# Nanobody substitutions against a helix-turn-helix domain protein from Crateriforma conspicua

Target sequence: MSVVTESARIGENVRVVDLEPLTVNSRKAAQLLDISPRKLQDLTAPRGPIKSVKIGRVHSYPVEHLRRYLRDLAAKTA

Starting nanobody, numbered sequentially like the target: EVQLQESGGGLVQAGGSLRLSCAASGRTFSIAYMGWFRQAPGKEREFVAEIEWESGSTYYADSVKGRFTISRDNAKNTVYLQMNSLKPEDTAVYYCAAVQRDRLSRFYWGQGTQVTVSS

Computed backbone of the complex, before any changes:
Amino acid sequence: MSVVTESARIGENVRVVDLEPLTVNSRKAAQLLDISPRKLQDLTAPRGPIKSVKIGRVHSYPVEHLRRYLRDLAAKTA
Amino acid sequence: EVQLQESGGGLVQAGGSLRLSCAASGRTFSIAYMGWFRQAPGKEREFVAEIEWESGSTYYADSVKGRFTISRDNAKNTVYLQMNSLKPEDTAVYYCAAVQRDRLSRFYWGQGTQVTVSS
């Protein structure tokens, strides 16, 4: 049984059980996609299809945007 | 690691409904997403719908929004696709897919179930 504790209610990515983070940094995004950081840069908008959220000079990747890219890729490789 | 078994396909008249099921077995504790893709003859496979396992959040291809509903039963490790208002262009083999949280790029696939919508 998954339990959400009081500590998991602010915009922090607090893992309870089997929850995915809402956003990840570029290093984690590359790891989740199993690609190099350079390849991720090439795939990131406007150069490529993955939209990120930029806070200052730092890219943050909503997991939904990574999922959209992967769903599209899975469709084309059939 | 994860095996997927689809069921519920068949022949139906345009305007009709079908419900697909996909049961997951094996290492199911780490499933992050389950969903459906379809492939018509001579066409590329296309995304249909997915559900995020823990939250129940759903996502649909534009071509099926409002007509198809994805749902899950956590206790049975089963995802469902309720397909209403079916059209001949929905004719395809429907594939269940699952993704584990530790590698989002790795898809597990079922063998597919045929859905045929006649005019």
């Amino acid at each position: 049984m998954s339990v959400v504790t009081e500590s998991a209610r602010i915009g922090e990515n607090v893992r309870v059980v089997d929850l995915e983070p809402l956003t990840v940094n570029s290093r984690k995004a590359a790891q989740l996609l199993d690609i190099s950081p350079r390849k991720l840069q090439d795939l990131t908008a406007p150069r490529g299809p993955i939209k990120s959220v930029k806070i200052g000079r730092v890219h943050s990747y909503p997991v939904e945007h990574l999922r959209r890219y992967l769903r599209d890729l899975a469709a084309k490789t059939a | 690691e994860v095996q997927l078994q689809e069921s519920g396909g068949g022949l139906v008249q345009a305007g009709g409904s079908l419900r697909l099921s996909c049961a997951a077995s094996g290492r199911t504790f780490s499933i992050a997403y389950m969903g459906w893709f379809r492939q018509a003859p001579g066409k590329e496979r296309e995304f249909v719908a997915e559900i995020e396992w823990e939250s129940g959040s759903t996502y649909y291809a534009d071509s099926v929004k409002g007509r198809f509903t994805i749902s899950r039963d956590n206790a049975k490790n089963t995802v469902y696709l309720q397909m209403n208002s079916l059209k001949p262009e929905d004719t395809a083999v429907y594939y269940c897919a699952a993704v584990q949280r530790d590698r989002l790029s790795r898809f597990y696939w079922g063998q597919g179930t045929q859905v045929t919508v006649s005019s």

All structures and changes in binding described here are computed, and none has been checked by measurement.

## Y59R + D102E + F107Y

In the starting binder, the first reference, Tyr59 grazes target Glu64 and Arg71, Asp102 has no steady contact, and Phe107 rests against target Leu70 and Ala74. In this variant, predicted recognition of the target improves, and it becomes the reference.

Arg59 forms a salt bridge with target Glu64, despite lying near the positive Arg71. Tyr107 keeps the Ala74 contact and hydrogen-bonds to target Arg67, while Glu102 brushes target Gln31 and Leu32. The new polar pairings plausibly help, though their shares cannot be separated.

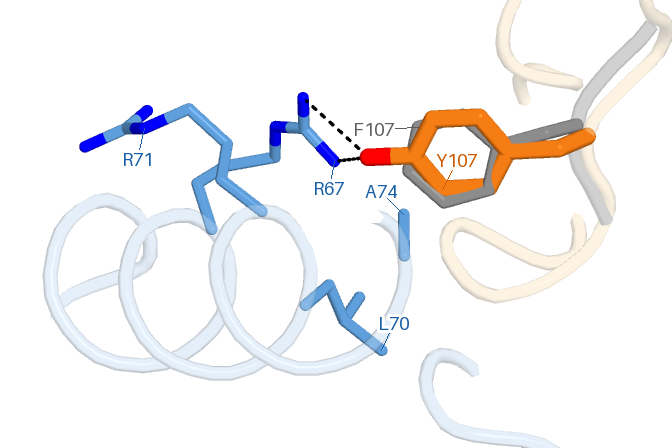
F107Y beside target Arg67, Leu70, Arg71 and Ala74, with the old side chain gray, the new one orange and target residues blue. Throughout, dashed lines are the polar contacts of just the one model drawn; only those that persist from model to model count as bonds in the text.

## W53V + L104Y + S105A

Binder Trp53 has no steady contact. Leu104 lies against target Leu32 and Arg67, and Ser105 against target Leu33, hydrogen-bonding to its backbone. Both also make backbone hydrogen bonds with Leu32.

According to the prediction, these substitutions make the binder far worse at holding the target. No reliable pose emerges, and suspicion falls on the two CDR3 positions that touched it.

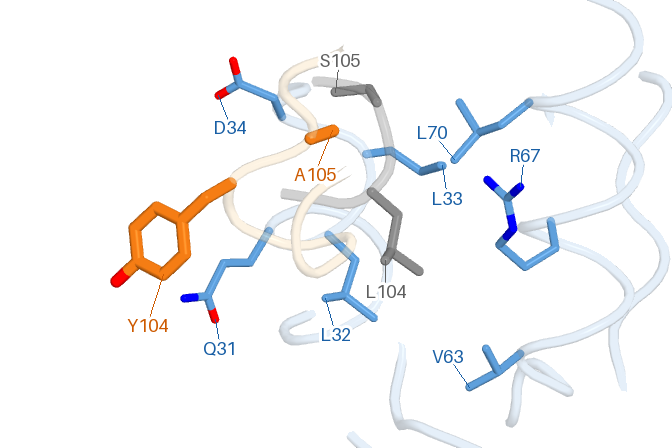
L104Y + S105A overlaid on the reference pose, near target Leu32, Leu33 and Arg67.

## W53V + E54S + S105A

Neither Trp53 nor Glu54 of the binder steadily touches the target, while Ser105 bonds to the backbone of target Leu32 and Leu33. With these substitutions in place, predicted binding is about the same, and the reference stays.

Ala105 loses the Leu33 hydrogen bond but keeps the Leu32 one and nestles against target Leu33 and Leu70. Ser54 skims target Asp18 and Glu20, and binder Arg101 gains a salt bridge to Glu20. The serine hydroxyl at 105 looks dispensable.

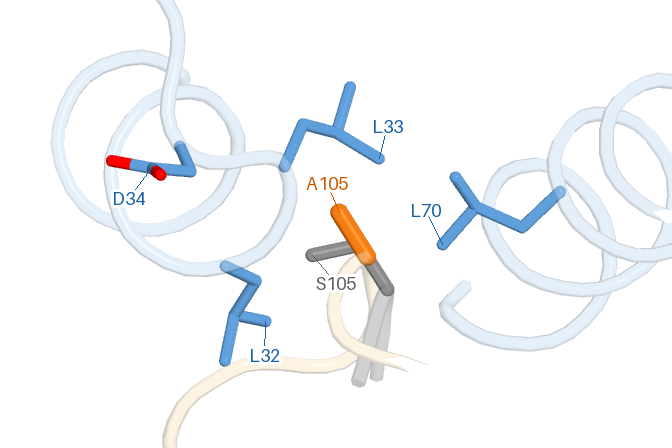
S105A with target Leu32, Leu33, Asp34 and Leu70.

## L104Y + S105A

Binder Leu104 and Ser105 both hold the backbone of target Leu32. So here's the deal with this variant: it is predicted to bind far worse.

The model cannot place it with confidence. Since Ala105 was just tolerated, the larger, more polar Tyr104 is the likelier difficulty in this background.

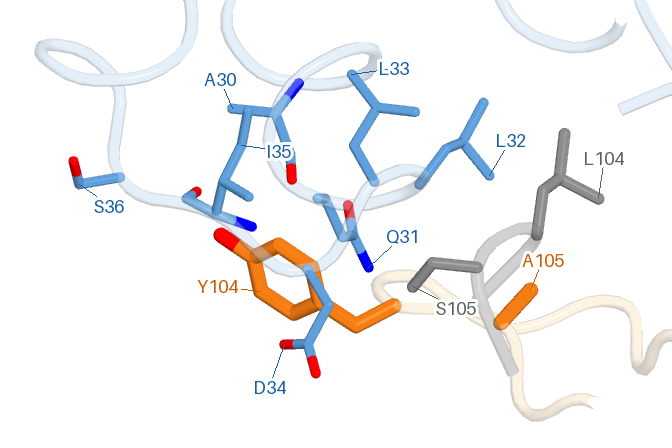
L104Y + S105A overlaid on the reference pose, along target Ala30 to Ser36.

## W53V + S105A

Binder Trp53 has no lasting contact, and Ser105 lies on target Leu33. In this variant, computed recognition roughly equals that of the reference, which is kept.

Ala105 still touches Leu33 but loses both hydrogen bonds, and binder Arg103 loses its salt bridge to target Asp34. These losses cost surprisingly little, which again implicates Tyr104 in the earlier setbacks.

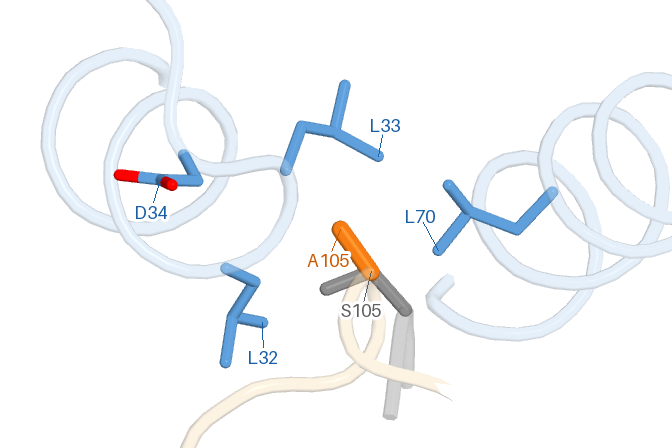
S105A beside target Leu32, Leu33, Asp34 and Leu70.

## E52N + L104Y

Binder Glu52 sits near another negative charge, target Glu20, and Leu104 contacts target Leu32 and Arg67. According to the prediction, the pair makes the binder better at holding the target, and both are carried forward.

Tyr104 preserves leucine's contacts and adds a hydrogen bond to Glu20, which the neutral Asn52 lightly touches. Removing the repulsion may be what lets tyrosine work here, although this variant also retains Ser105, unlike the earlier ones with Tyr104.

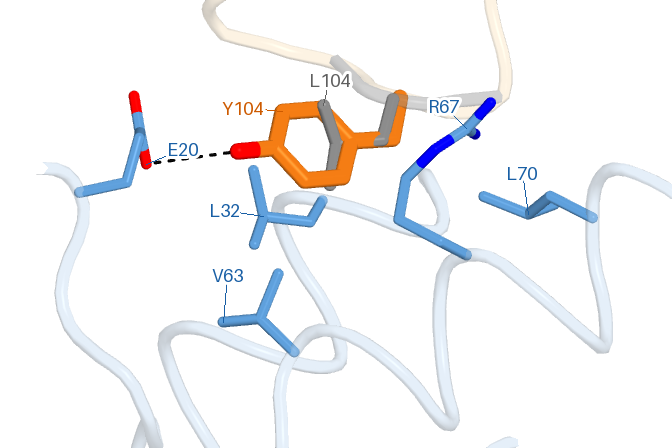
L104Y among target Glu20, Leu32, Val63, Arg67 and Leu70.

## S105H + Y107F

Binder Ser105 fits against target Leu33, and Tyr107 hydrogen-bonds to target Arg67. With these substitutions in place, predicted binding is far weaker than for the reference.

No dependable pose is found. Phenylalanine cannot make the Arg67 bond, but the starting design docked with it, so crowding by histidine at 105 seems the likelier cause.

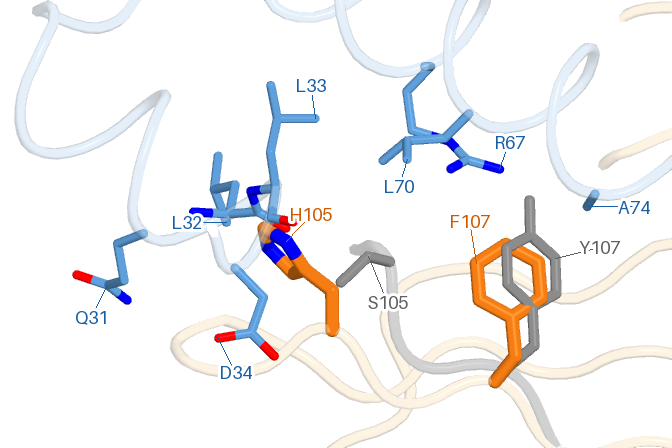
S105H + Y107F overlaid on the reference pose, near target Leu33, Arg67 and Ala74.

## V99Y + R103W

Binder Val99 just reaches target Arg67, and Arg103 forms a salt bridge with target Asp34. This variant is predicted to bind the target far worse.

Its placement is uncertain. Tryptophan cannot supply the charge pairing, but that bridge was lost cheaply before, so the bulk of one or both new rings may matter more.

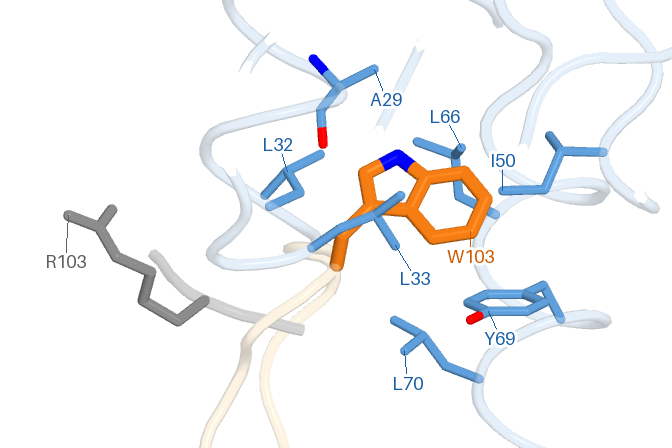
R103W overlaid on the reference pose, near target Leu32, Leu33, Leu66 and Tyr69.

## E50Y + E54Y

Binder Glu50 makes salt bridges with target Arg67 and Arg71, whereas Glu54 has no steady partner. In this variant, modelled recognition is far poorer than in the reference.

There is no trustworthy pose. Replacing the carboxylate between two arginines with a bulky neutral ring is the natural explanation, though Tyr54 may contribute.

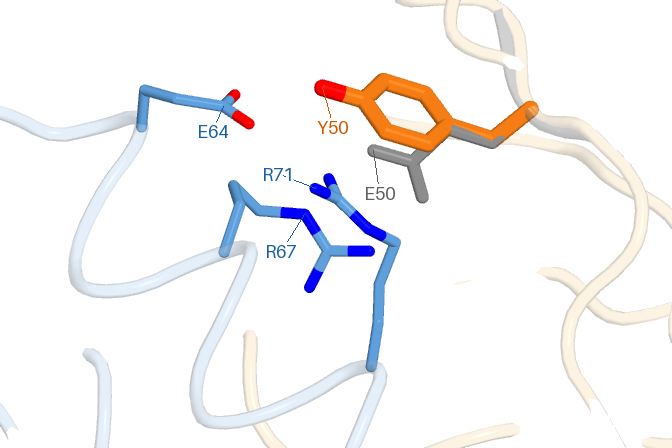
E50Y overlaid on the reference pose, with target Glu64, Arg67 and Arg71.

## R59Y + Y104L

Binder Arg59 pairs with target Glu64, and Tyr104 touches target Glu20, Leu32 and Arg67. According to the prediction, these two reversions make the binder worse at holding the target.

Tyr59 leans on target Arg71, and Leu104 keeps only its Leu32 contacts. The lost bonds to both target glutamates probably account for the decline.

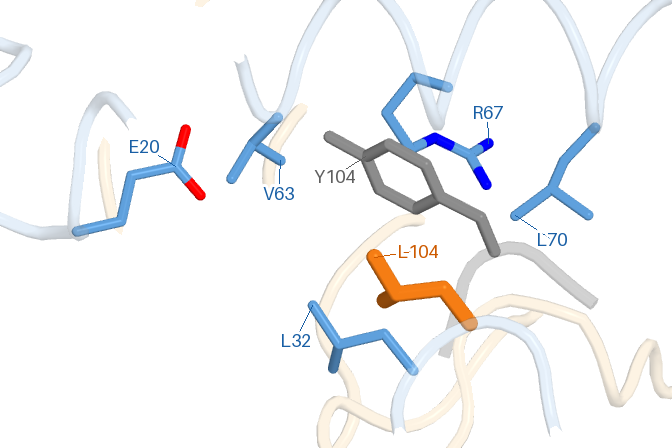
Y104L with target Glu20, Leu32, Val63, Arg67 and Leu70.

## S30D + R59Y + Y104L

Binder Ser30 has no steady contact, while Arg59 and Tyr104 bond to target Glu64 and Glu20, respectively. With all three replaced, predicted binding is far weaker than for the reference.

Tyr59 and Leu104 make the same contacts as in the previous variant, but the pose shifts. The extra penalty points to Asp30, which has no steady contact either, so the contacts do not explain it.

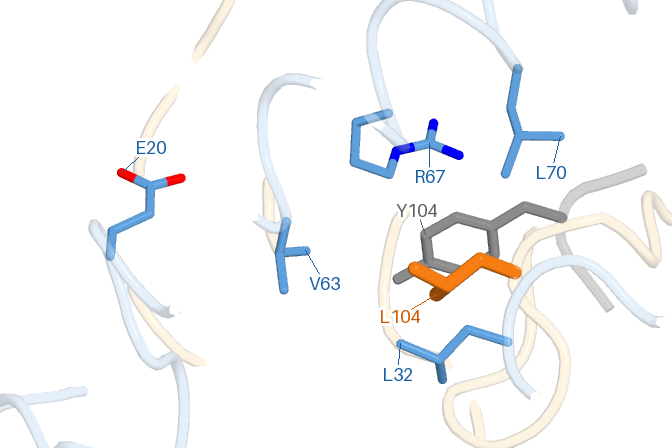
Y104L amid target Glu20, Leu32, Val63, Arg67 and Leu70.

## N52S + R101N

Binder Asn52 lightly touches target Glu20, and Arg101 grazes target Leu32. Here the prediction is for far worse binding.

The complex has no convincing pose. Such faint contacts hardly explain this, although serine's shorter reach or the loss of a positive charge near Glu20 could matter.

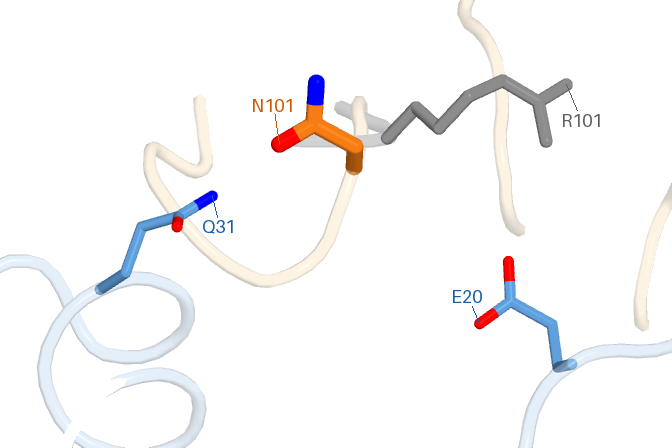
R101N overlaid on the reference pose, near target Glu20 and Gln31.

## Y33M + Y104F

Binder Tyr33 and Tyr104 both lie against target Arg67, and Tyr104 hydrogen-bonds to target Glu20. In this variant, predicted recognition is far poorer than in the reference.

No pose is assigned with confidence. Phe104 lacks the hydroxyl for Glu20, and Met33 removes a ring from beside Arg67. Either loss could be responsible.

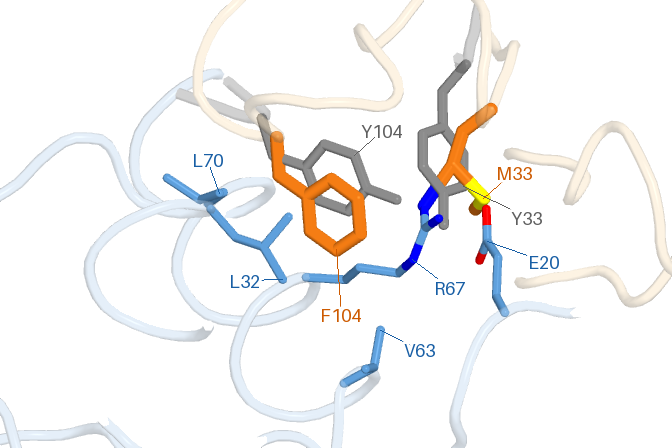
Y33M + Y104F near target Glu20, Leu32 and Arg67.

## Y33F + Y104L

Binder Tyr33 contacts target Arg67, and Tyr104 spans target Glu20, Leu32 and Arg67. According to the prediction, these substitutions leave the binder far worse at holding the target.

Phe33 still meets Arg67, while Leu104 retains only Leu32. The drop exceeds that of R59Y + Y104L, suggesting that the Tyr33 hydroxyl matters too. It bonded to Glu20 in the starting design, and now neither position can.

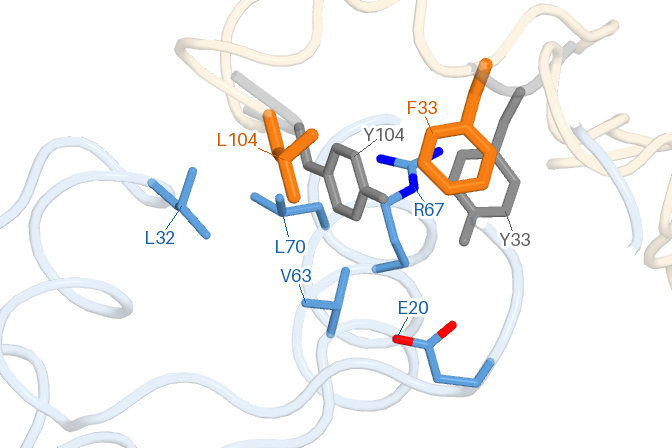
Y33F + Y104L with target Glu20, Leu32 and Arg67.

## W53V + Q100D

Neither Trp53 nor Gln100 of the binder makes a steady target contact. With this pair in place, predicted binding is stronger, and the variant becomes the reference.

Val53 and Asp100 make no steady contacts either, so the reason is unclear. W53V brought no gain in earlier combinations, which hints at Asp100, perhaps acting through the shape of CDR3.

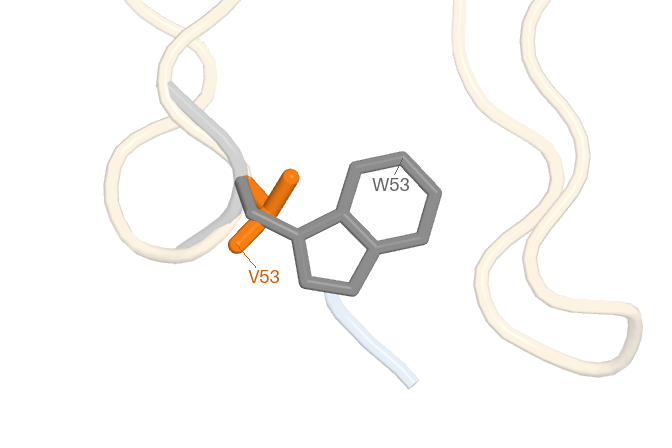
W53V, with the previous binder overlaid on the new pose and no target residue close enough to draw.

## F29S + S105A

Binder Phe29 has no steady contact, and Ser105 bonds to the backbone of target Leu32 and Leu33. This variant is expected to bind about the same, and the reference stands.

Ser29 stays out of contact, while Ala105 keeps the Leu32 bond and still rests on Leu33. Ala105 can therefore coexist with Tyr104, supporting the idea that Glu52 was tyrosine's earlier obstacle.

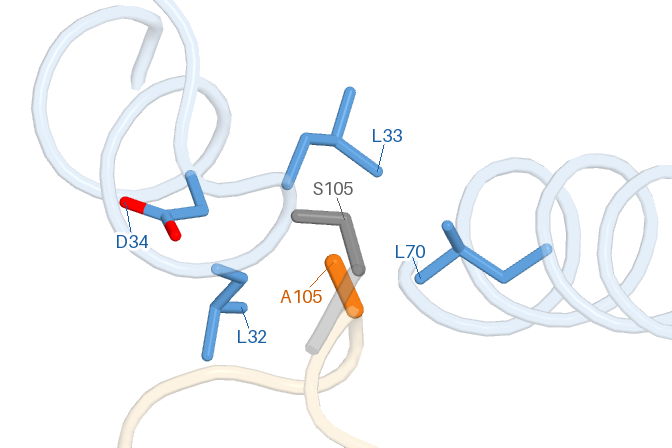
S105A near target Leu32, Leu33, Asp34 and Leu70.

## N52T + V53A + Y107A

In the reference, binder Asn52 now hydrogen-bonds to target Glu20, Val53 has no steady contact, and Tyr107 engages target Arg67 and Ala74. In this variant, computed recognition is far poorer.

No reliable pose remains. Alanine at 107 removes both ring and hydroxyl, and threonine may not reach Glu20, but the effects cannot be separated.

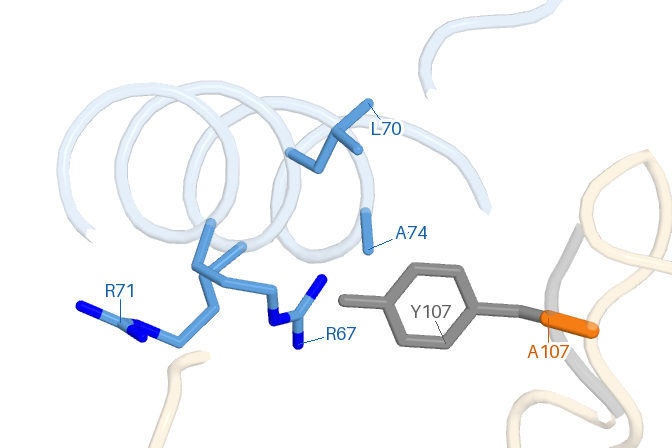
Y107A overlaid on the reference pose, with target Arg67, Leu70, Arg71 and Ala74.

## E54S + S105A

Binder Glu54 has no steady partner, and Ser105 lies along target Leu32 and Leu33. According to the prediction, the pair makes the binder no better or worse at holding the target, so the reference is retained.

Ser54 makes no steady contact, and Ala105 again loses only the hydrogen bond to Leu33. Binder Glu102 gains a salt bridge with target Lys28, without a net benefit.

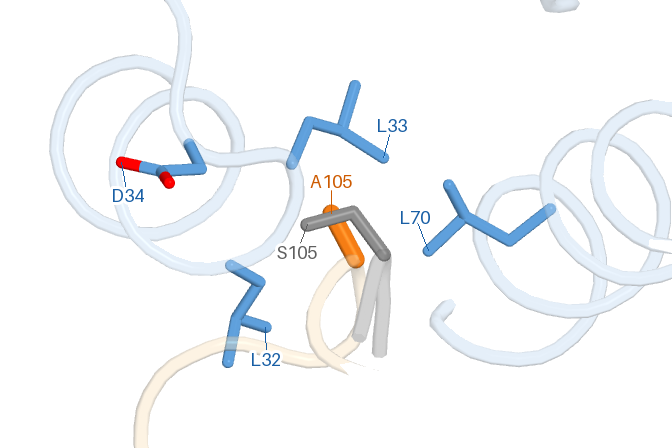
S105A against target Leu32, Leu33, Asp34 and Leu70.

## The final design and what this target wants

The best design is the W53V + Q100D variant, carrying E52N + W53V + Y59R + Q100D + D102E + L104Y + F107Y relative to the start. It is predicted to bind far better than the starting nanobody, with a confidently modelled interface.

Final sequence: EVQLQESGGGLVQAGGSLRLSCAASGRTFSIAYMGWFRQAPGKEREFVAEINVESGSTRYADSVKGRFTISRDNAKNTVYLQMNSLKPEDTAVYYCAAVDRERYSRYYWGQGTQVTVSS

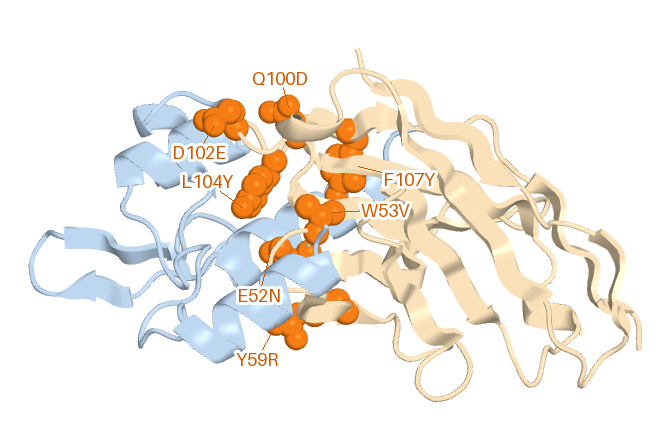
The whole final complex, with the target pale blue, the binder pale orange and side chains that differ from the start as orange spheres.

The predictions favor neutral hydrogen-bond donors around target Glu20, supplied by binder Tyr33, Asn52 and Tyr104. Along the target helix bearing Glu64, Arg67 and Arg71, they favor complementary charges: binder Arg59 for the glutamate and Glu50 for both arginines. Binder Tyr107 adds a hydrogen bond to Arg67, while framework Phe47 covers target Arg71, and Phe37 and Trp109 cover target Ala74.

Binder positions 104 and 105 hold the backbone of target Leu32, and 105 appears to need a small side chain, serine or alanine. Binder Glu102 and Arg103 extend this edge to target Gln31 and Asp34. Val53 and Asp100 are favored together, for reasons the contacts do not reveal.

The predictions argue against an acid at binder position 52, losing the acid at 50, stripping the tyrosine hydroxyls near target Glu20, and adding bulk at binder positions 99, 103 or 105. Because every variant combines substitutions, these single-position preferences remain inferences.